The target is an ASCH domain-containing protein from Rhodobacterales: MAEIEDLQETYPGAGTFQFGDSAETSAALIDLVRNSNKRATCAPLRDFKDDPDSMPVVGRIDIVADWDGHPTFVVKTVRVDEVRFCDVTENMAKADGFKDLLAWRKSTKASISRGGNHDPAMPMLFEFFSLVEDLDGRQIEEKS

The starting design is a 63-residue minibinder: MSLAERFLAEVRRLVERGRFSAAYQYLKSFLEEEVRDPAERARLKEAFREIRKPHFRRREGRQ

Predicted complex (target, then binder):
Amino acid sequence: MAEIEDLQETYPGAGTFQFGDSAETSAALIDLVRNSNKRATCAPLRDFKDDPDSMPVVGRIDIVADWDGHPTFVVKTVRVDEVRFCDVTENMAKADGFKDLLAWRKSTKASISRGGNHDPAMPMLFEFFSLVEDLDGRQIEEKS
Amino acid sequence: MSLAERFLAEVRRLVERGRFSAAYQYLKSFLEEEVRDPAERARLKEAFREIRKPHFRRREGRQ
Repeated sequence: MAEIEDLQETYPGAGTFQFGDSAETSAALIDLVRNSNKRATCAPLRDFKDDPDSMPVVGRIDIVADWDGHPTFVVKTVRVDEVRFCDVTENMAKADGFKDLLAWRKSTKASISRGGNHDPAMPMLFEFFSLVEDLDGRQIEEKS
Repeated sequence: MSLAERFLAEVRRLVERGRFSAAYQYLKSFLEEEVRDPAERARLKEAFREIRKPHFRRREGRQ
């Protein structure tokens, strides 16, 4: 146990972050970051009411886990915007990894509706991040 | 307490302290060394996911 590499020692204070709500969705979103330059994510502002420590903060480092918990990459929050759902732009939707604004609206409304009510005027936190490190190919075995 | 119960208790301890990558590596090692039954491996992976789930900074659910 104590001999296993601890990424939290390399990135002190780093949180953890997971994309998607299923193994398939998680893998697809990870692929978008790795191979299609996804550099934004968003969530309804209400999601942070009962979990204020999850509020995105510029400069925060997070280690992204895949569905099984395996660390995949390290991201740093570079910008946070509060924006109404209906005011998200095509450029924001594309940064979130969607083909276009309509795809973003459909998928994001469906996701929000699984967790509560959707309202076009609802506030969203839109977070932009940089990719600090892609852990693909990094040694994941015990560090000597 | 069973071996699996002790394992999950340690996972919870690591996760509560923010040691997420260490917790994952512990899961990998435990499954490789102690658990052969595919059904028990799947059950422990799911239990691990449930322990980790509240500690993710952002909500899930987008595609």

The site runs from the target's N-terminus and Trp67–Pro71 loop, across the strand carrying Thr16 and Phe17, to the surface around Thr41 and Ser111. The binder covers it with its second and third helices and an arginine-rich tail. All structures and binding effects here are predicted, and none has been measured. Each trial mutates the baseline, the best design so far.

Trial 1 is K28R, at a helix 2 lysine with no lasting target contact. Computed binding is essentially unchanged. The arginine finds no steady partner either.

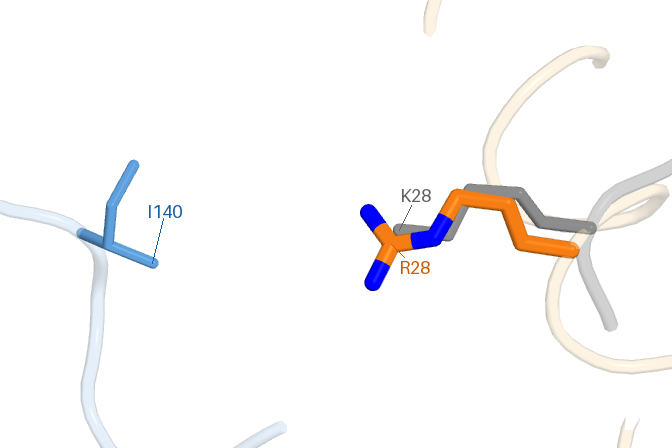
K28R near target Ile140, with the old side chain gray, the new one orange and the target blue. Here and below, any dashes link polar atoms that lie close in one sampled model; the text counts only contacts that most of the models share.

Trial 2, R62V, replaces a tail arginine that pairs with target Asp96, hydrogen-bonds to Thr41, Cys42 and Ser111, and lies near Lys38. The calculation is indifferent. Valine cannot be placed reliably, so the structure offers no explanation.

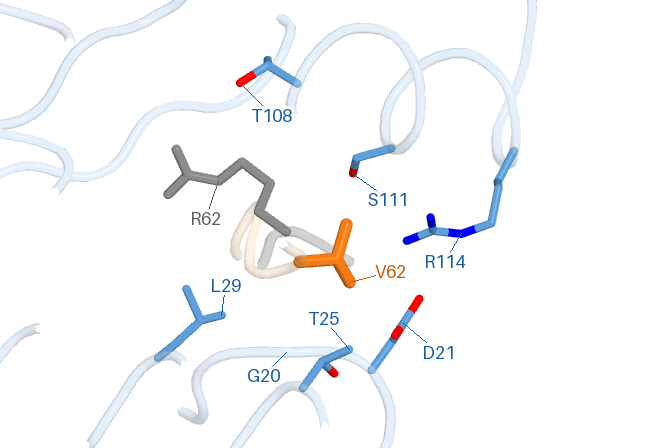
R62V with target Leu29, Thr108 and Ser111.

Trial 3, R62I, removes the same arginine. Again computed binding holds level. Isoleucine only grazes target Ser111, suggesting that the arginine's polar contacts bring little net benefit.

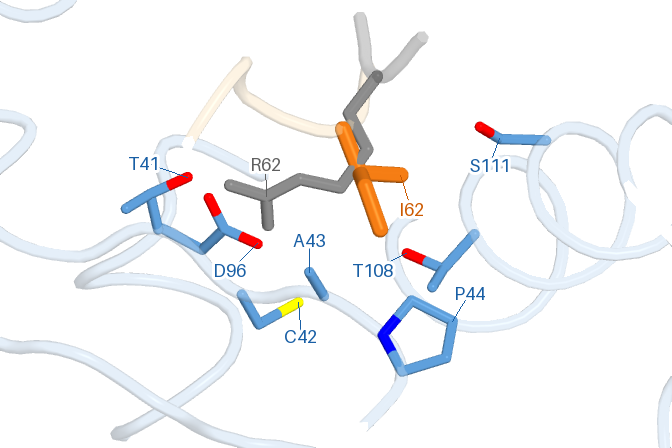
R62I with target Thr41, Cys42, Asp96 and Ser111.

Trial 4 is R19E/F20A/Q25F. Binder Arg19 pairs with target Asp6, while in helix 2 Phe20 rests on target Gln8 and Thr16, and Gln25 on Ile4. The combination is neither favored nor disfavored by the calculation. The binder shifts, positions 19 and 20 largely disengage, and Phe25 meets target His70 and Pro71, so gains and losses may cancel.

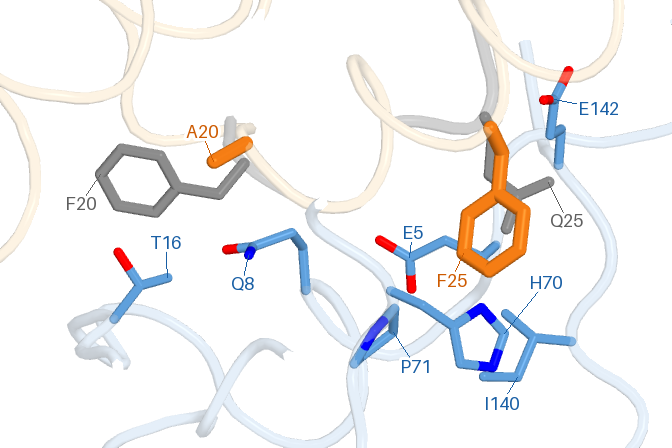
Q25F and F20A with target Gln8, Thr16, His70 and Pro71.

Trial 5, L14D/S29T/R49G, changes two helical residues without steady target contacts, plus Arg49 in helix 3, which lies against target Trp67 and pairs with Asp68. Computed binding goes down. No dependable pose emerges. Aspartate and glycine could both destabilize helices, but their effects cannot be separated here.

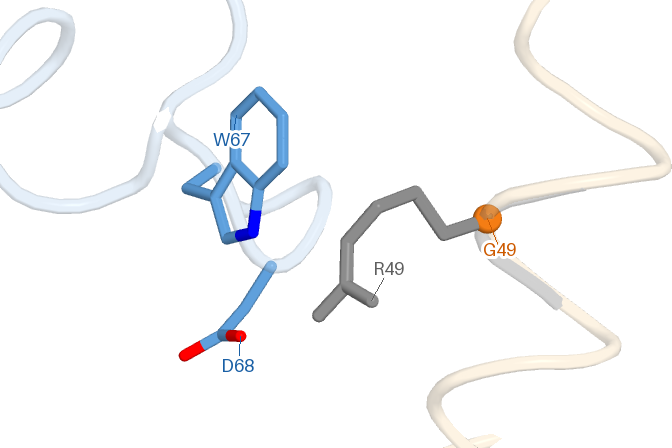
R49G, overlaid on the baseline pose, with target Trp67 and Asp68.

Trial 6, Q25Y, replaces the glutamine touching target Ile4. Computed binding goes up, and this becomes the baseline. Tyrosine sits against target His70, Pro71 and Ile140 and hydrogen-bonds to His70. Its broad ring and polar tip probably suit this partly polar patch.

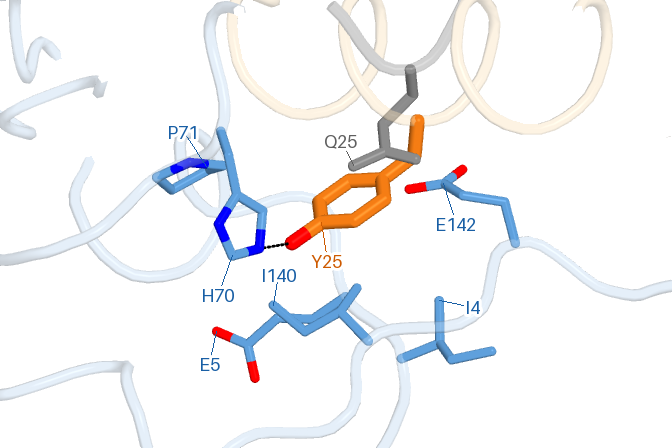
Q25Y with target Ile4, His70, Pro71 and Ile140.

Trial 7 is E60V, at a tail glutamate that brushes target Gln18 and Gly20. Computed binding hardly moves. Valine just reaches target Asp47, so neither side chain seems to contribute much.

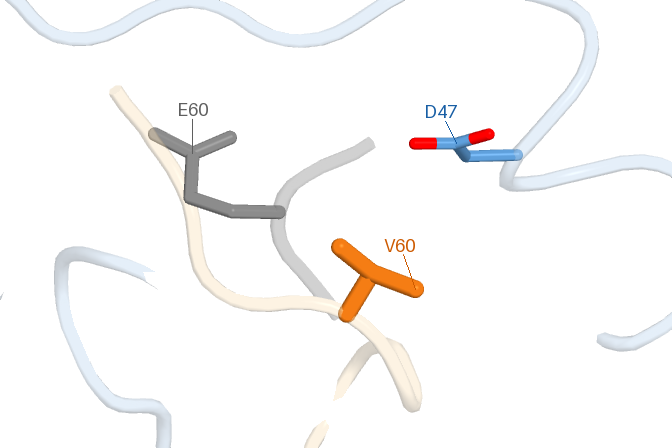
E60V beside target Asp47, with the old binder overlaid on the new pose.

Trial 8, S21V, alters a helix 2 serine contacting target Leu7 and Gln8. The calculation shows no preference. Valine nestles among target Ile4, Leu7, Ile63 and Pro71, but binder Arg19 loses its salt bridge and Tyr25 its packing on target His70, perhaps offsetting the gain.

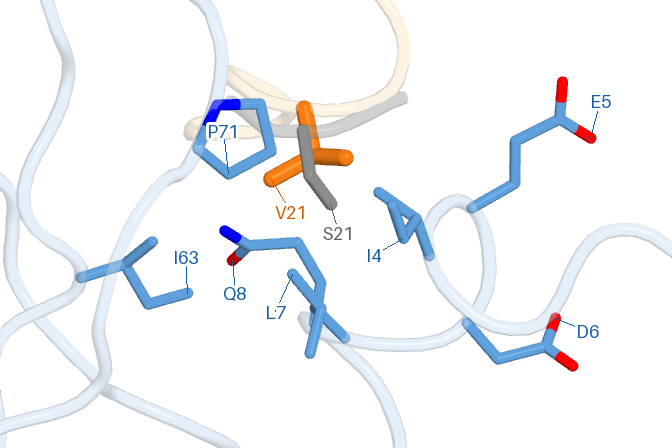
S21V with target Ile4, Leu7, Ile63 and Pro71.

Trial 9, Y25L/E60Y/Q63K, changes the tyrosine on target His70 and Pro71 along with two lightly engaged tail residues. The set is disfavored by the calculation. Its pose is uncertain, and losing the Tyr25 ring is a plausible but unisolated cause.

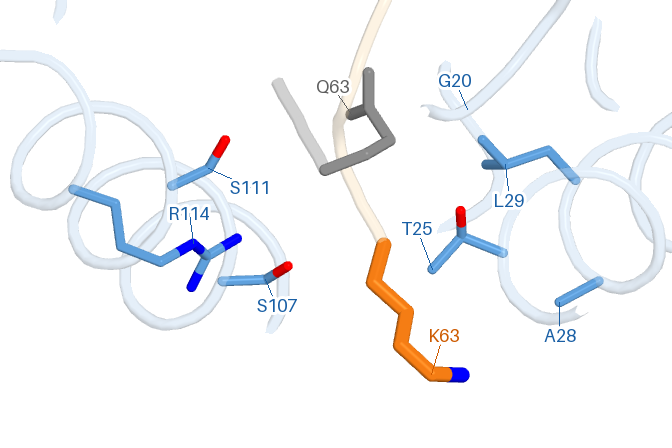
Q63K, overlaid on the baseline pose, with target Leu29, Ser107 and Ser111.

Trial 10, R58G, removes a tail arginine that leans on target Phe48 and pairs with Glu127. Computed binding goes up sharply, and the mutation joins Q25Y in the baseline. Glycine itself touches little, but binder Phe56 gains target Phe17, Arg59 gains packing on Asp47, and Gly61 bonds to Ser111, although binder Arg49 loses its salt bridge. Less bulk and a freer backbone probably let the tail settle better.

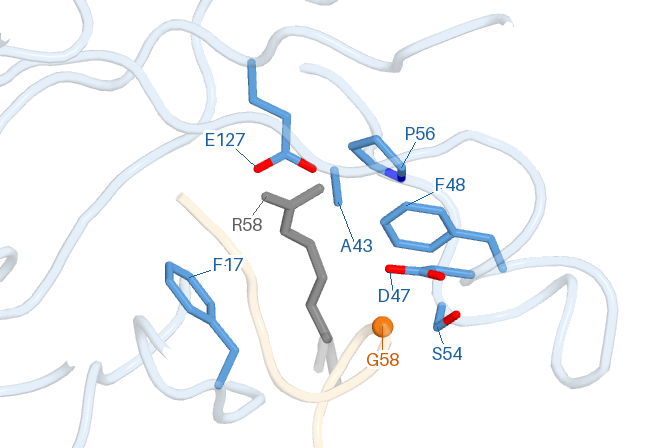
R58G with target Asp47, Phe48, Ser54 and Glu127.

Trial 11 is L27K, at a helix 2 leucine that skims target Asp68. Computed binding stays about level. Lysine hydrogen-bonds to that aspartate's backbone, perhaps only repaying the cost of displacing water.

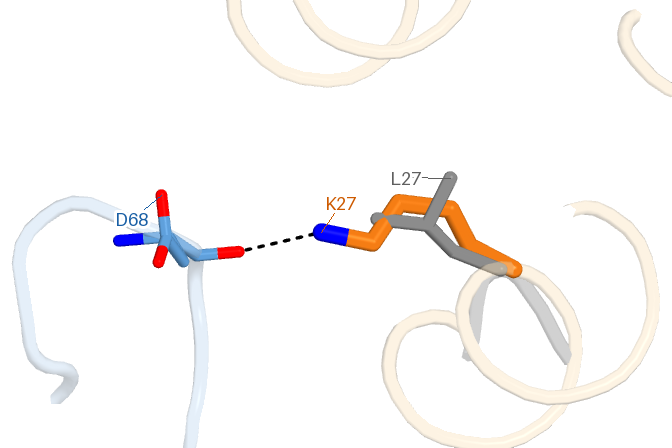
L27K beside target Asp68.

Trial 12, R52K, exchanges a helix 3 arginine bonded to the backbone of target Trp67. Computed binding goes down. Lysine rests on target Thr16 instead. Since the charge is preserved, arginine's reach and hydrogen-bonding geometry likely matter.

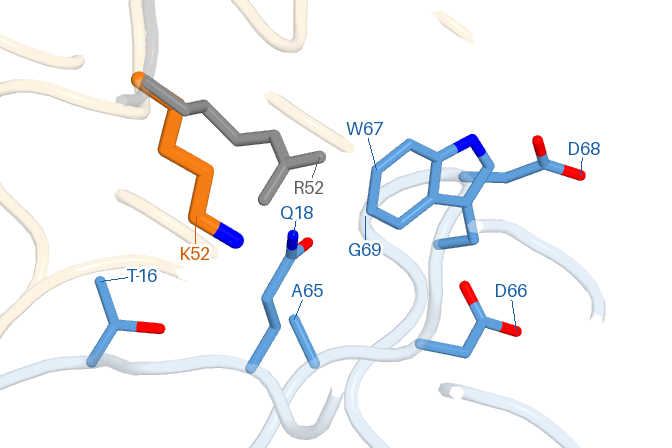
R52K with target Thr16, Gln18 and Trp67.

Trial 13, R59P, replaces a tail arginine that pairs with target Asp47 but lies near Arg46. It is favored by the calculation and enters the baseline. Proline fits against target Ala43, Asp47 and Phe48, and may both relieve charge repulsion and steady the loop.

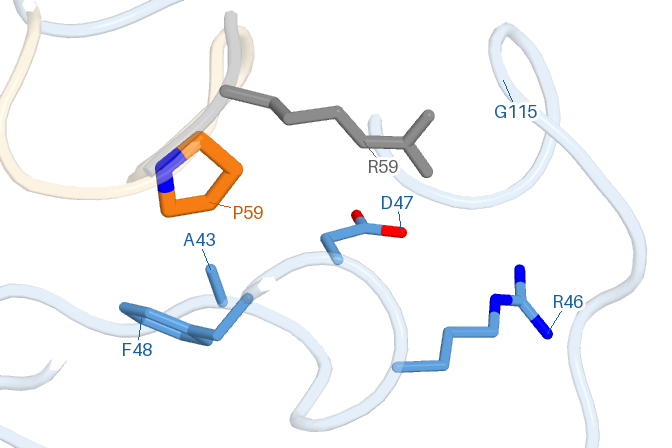
R59P with target Ala43, Arg46, Asp47 and Phe48.

Trial 14 is Y24H, at the helix 2 tyrosine lying along target Asp68 through Pro71. Computed binding drops steeply. Histidine hydrogen-bonds to target His70 and the Asp68 backbone but no longer covers Gly69 or Pro71, and binder residues 20 and 21 lose contacts too. The new bonds apparently cannot replace the larger ring's packing.

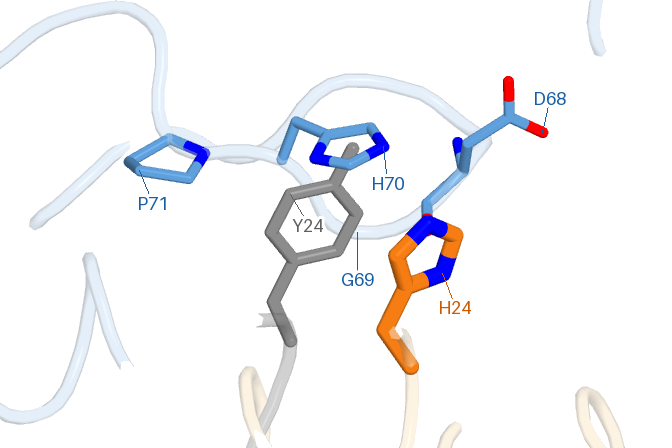
Y24H with target Asp68, Gly69, His70 and Pro71.

Trial 15 is K45L/R49M/Q63Y. In helix 3, Lys45 pairs with target Asp68 and Arg49 lies on Trp67, while the binder's terminal Gln63 hydrogen-bonds to target Ser107 and Thr108. The calculation strongly disfavors the set. Leu45 cannot form the salt bridge, Met49 makes only glancing contact, and Tyr63 keeps the backbone bonds but loses the side-chain ones. Any of these losses could contribute.

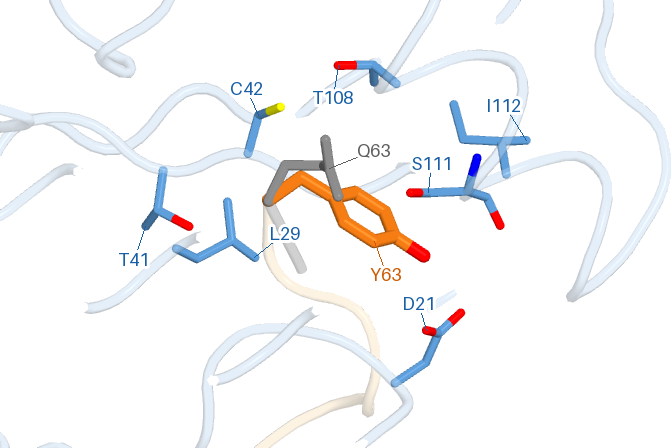
Q63Y with target Thr41, Cys42, Thr108 and Ser111.

Trial 16 is F7V/F20A/F56L. Phe7 in helix 1 has no steady target partner, Phe20 contacts target Gln8, Gly15 and Thr16, and the tail's Phe56 covers target Thr16 through Gln18. Computed binding goes up, and all three are carried forward. Val7 stays clear, Ala20 nearly lets go, and Leu56 retains target Thr16 and Gln18. Binder Arg49 regains its bond to the target's Trp67 backbone and its Asp68 salt bridge. Smaller side chains may let helix 3 seat better, though no single mutation can be credited.

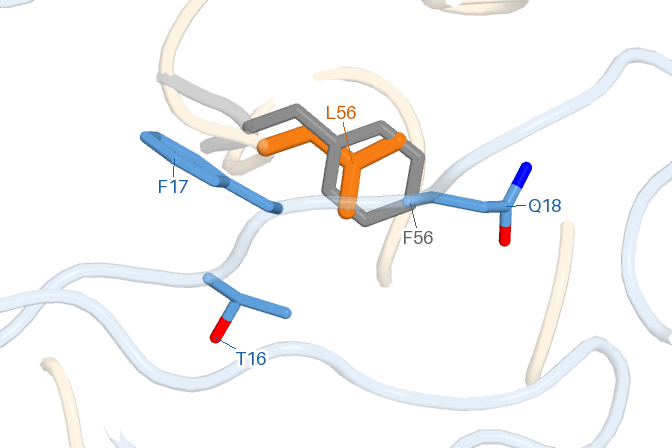
F56L with target Thr16, Phe17 and Gln18.

Trial 17, R49P, replaces that arginine on target Trp67 and Asp68. Computed binding falls a long way. The binder has no reliable placement, and proline probably disrupts helix 3 as well as removing those contacts.

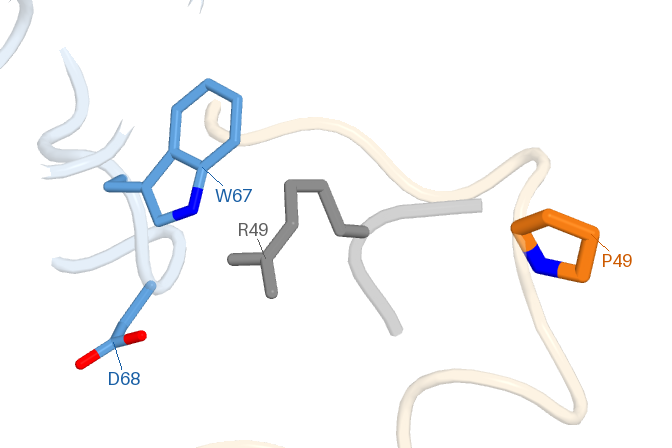
R49P, overlaid on the baseline pose, with target Trp67 and Asp68.

The best design is that of trial 16, F7V/F20A/Q25Y/F56L/R58G/R59P, with computed binding far above the start: MSLAERVLAEVRRLVERGRASAAYYYLKSFLEEEVRDPAERARLKEAFREIRKPHLRGPEGRQ

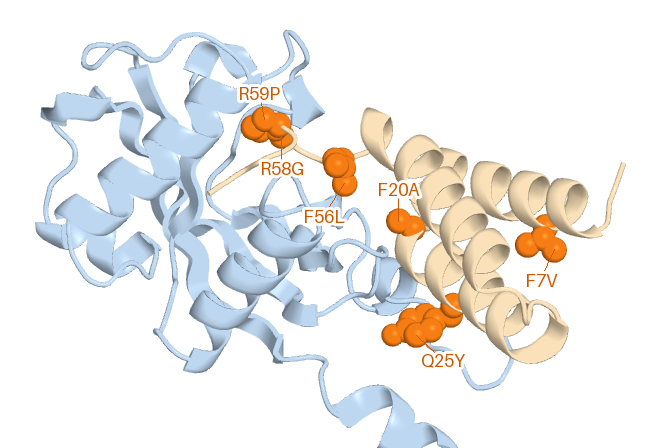
The final complex, with the target pale blue, the binder pale orange and side chains that differ from the start as orange spheres.

The predictions favor a binder that grips the target's Trp67–Pro71 loop with two helices. Helix 2 does best with tyrosines at 24 and 25, their rings against target His70 and Pro71. Helix 3 does best with long, basic side chains: Arg52 reaching the target backbone, and probably Arg49 and Lys45 beside target Asp68, though their support comes from combined mutations or a proline substitution.

In the tail, the calculation prefers glycine at 58 and proline at 59 to arginines, even salt-bridged ones. Binder Arg57 pairs backbones with target Thr16, and Gln63 bonds to target Ser107 and Thr108, but neither is tested alone. Smaller side chains at 7, 20 and 56 are favored as a group, while 21, 27, 28, 60 and 62 tolerate the single mutations tried. The predictions argue against histidine at 24, lysine at 52 and helix-breaking residues at 49, and against assuming that an added contact means a better design.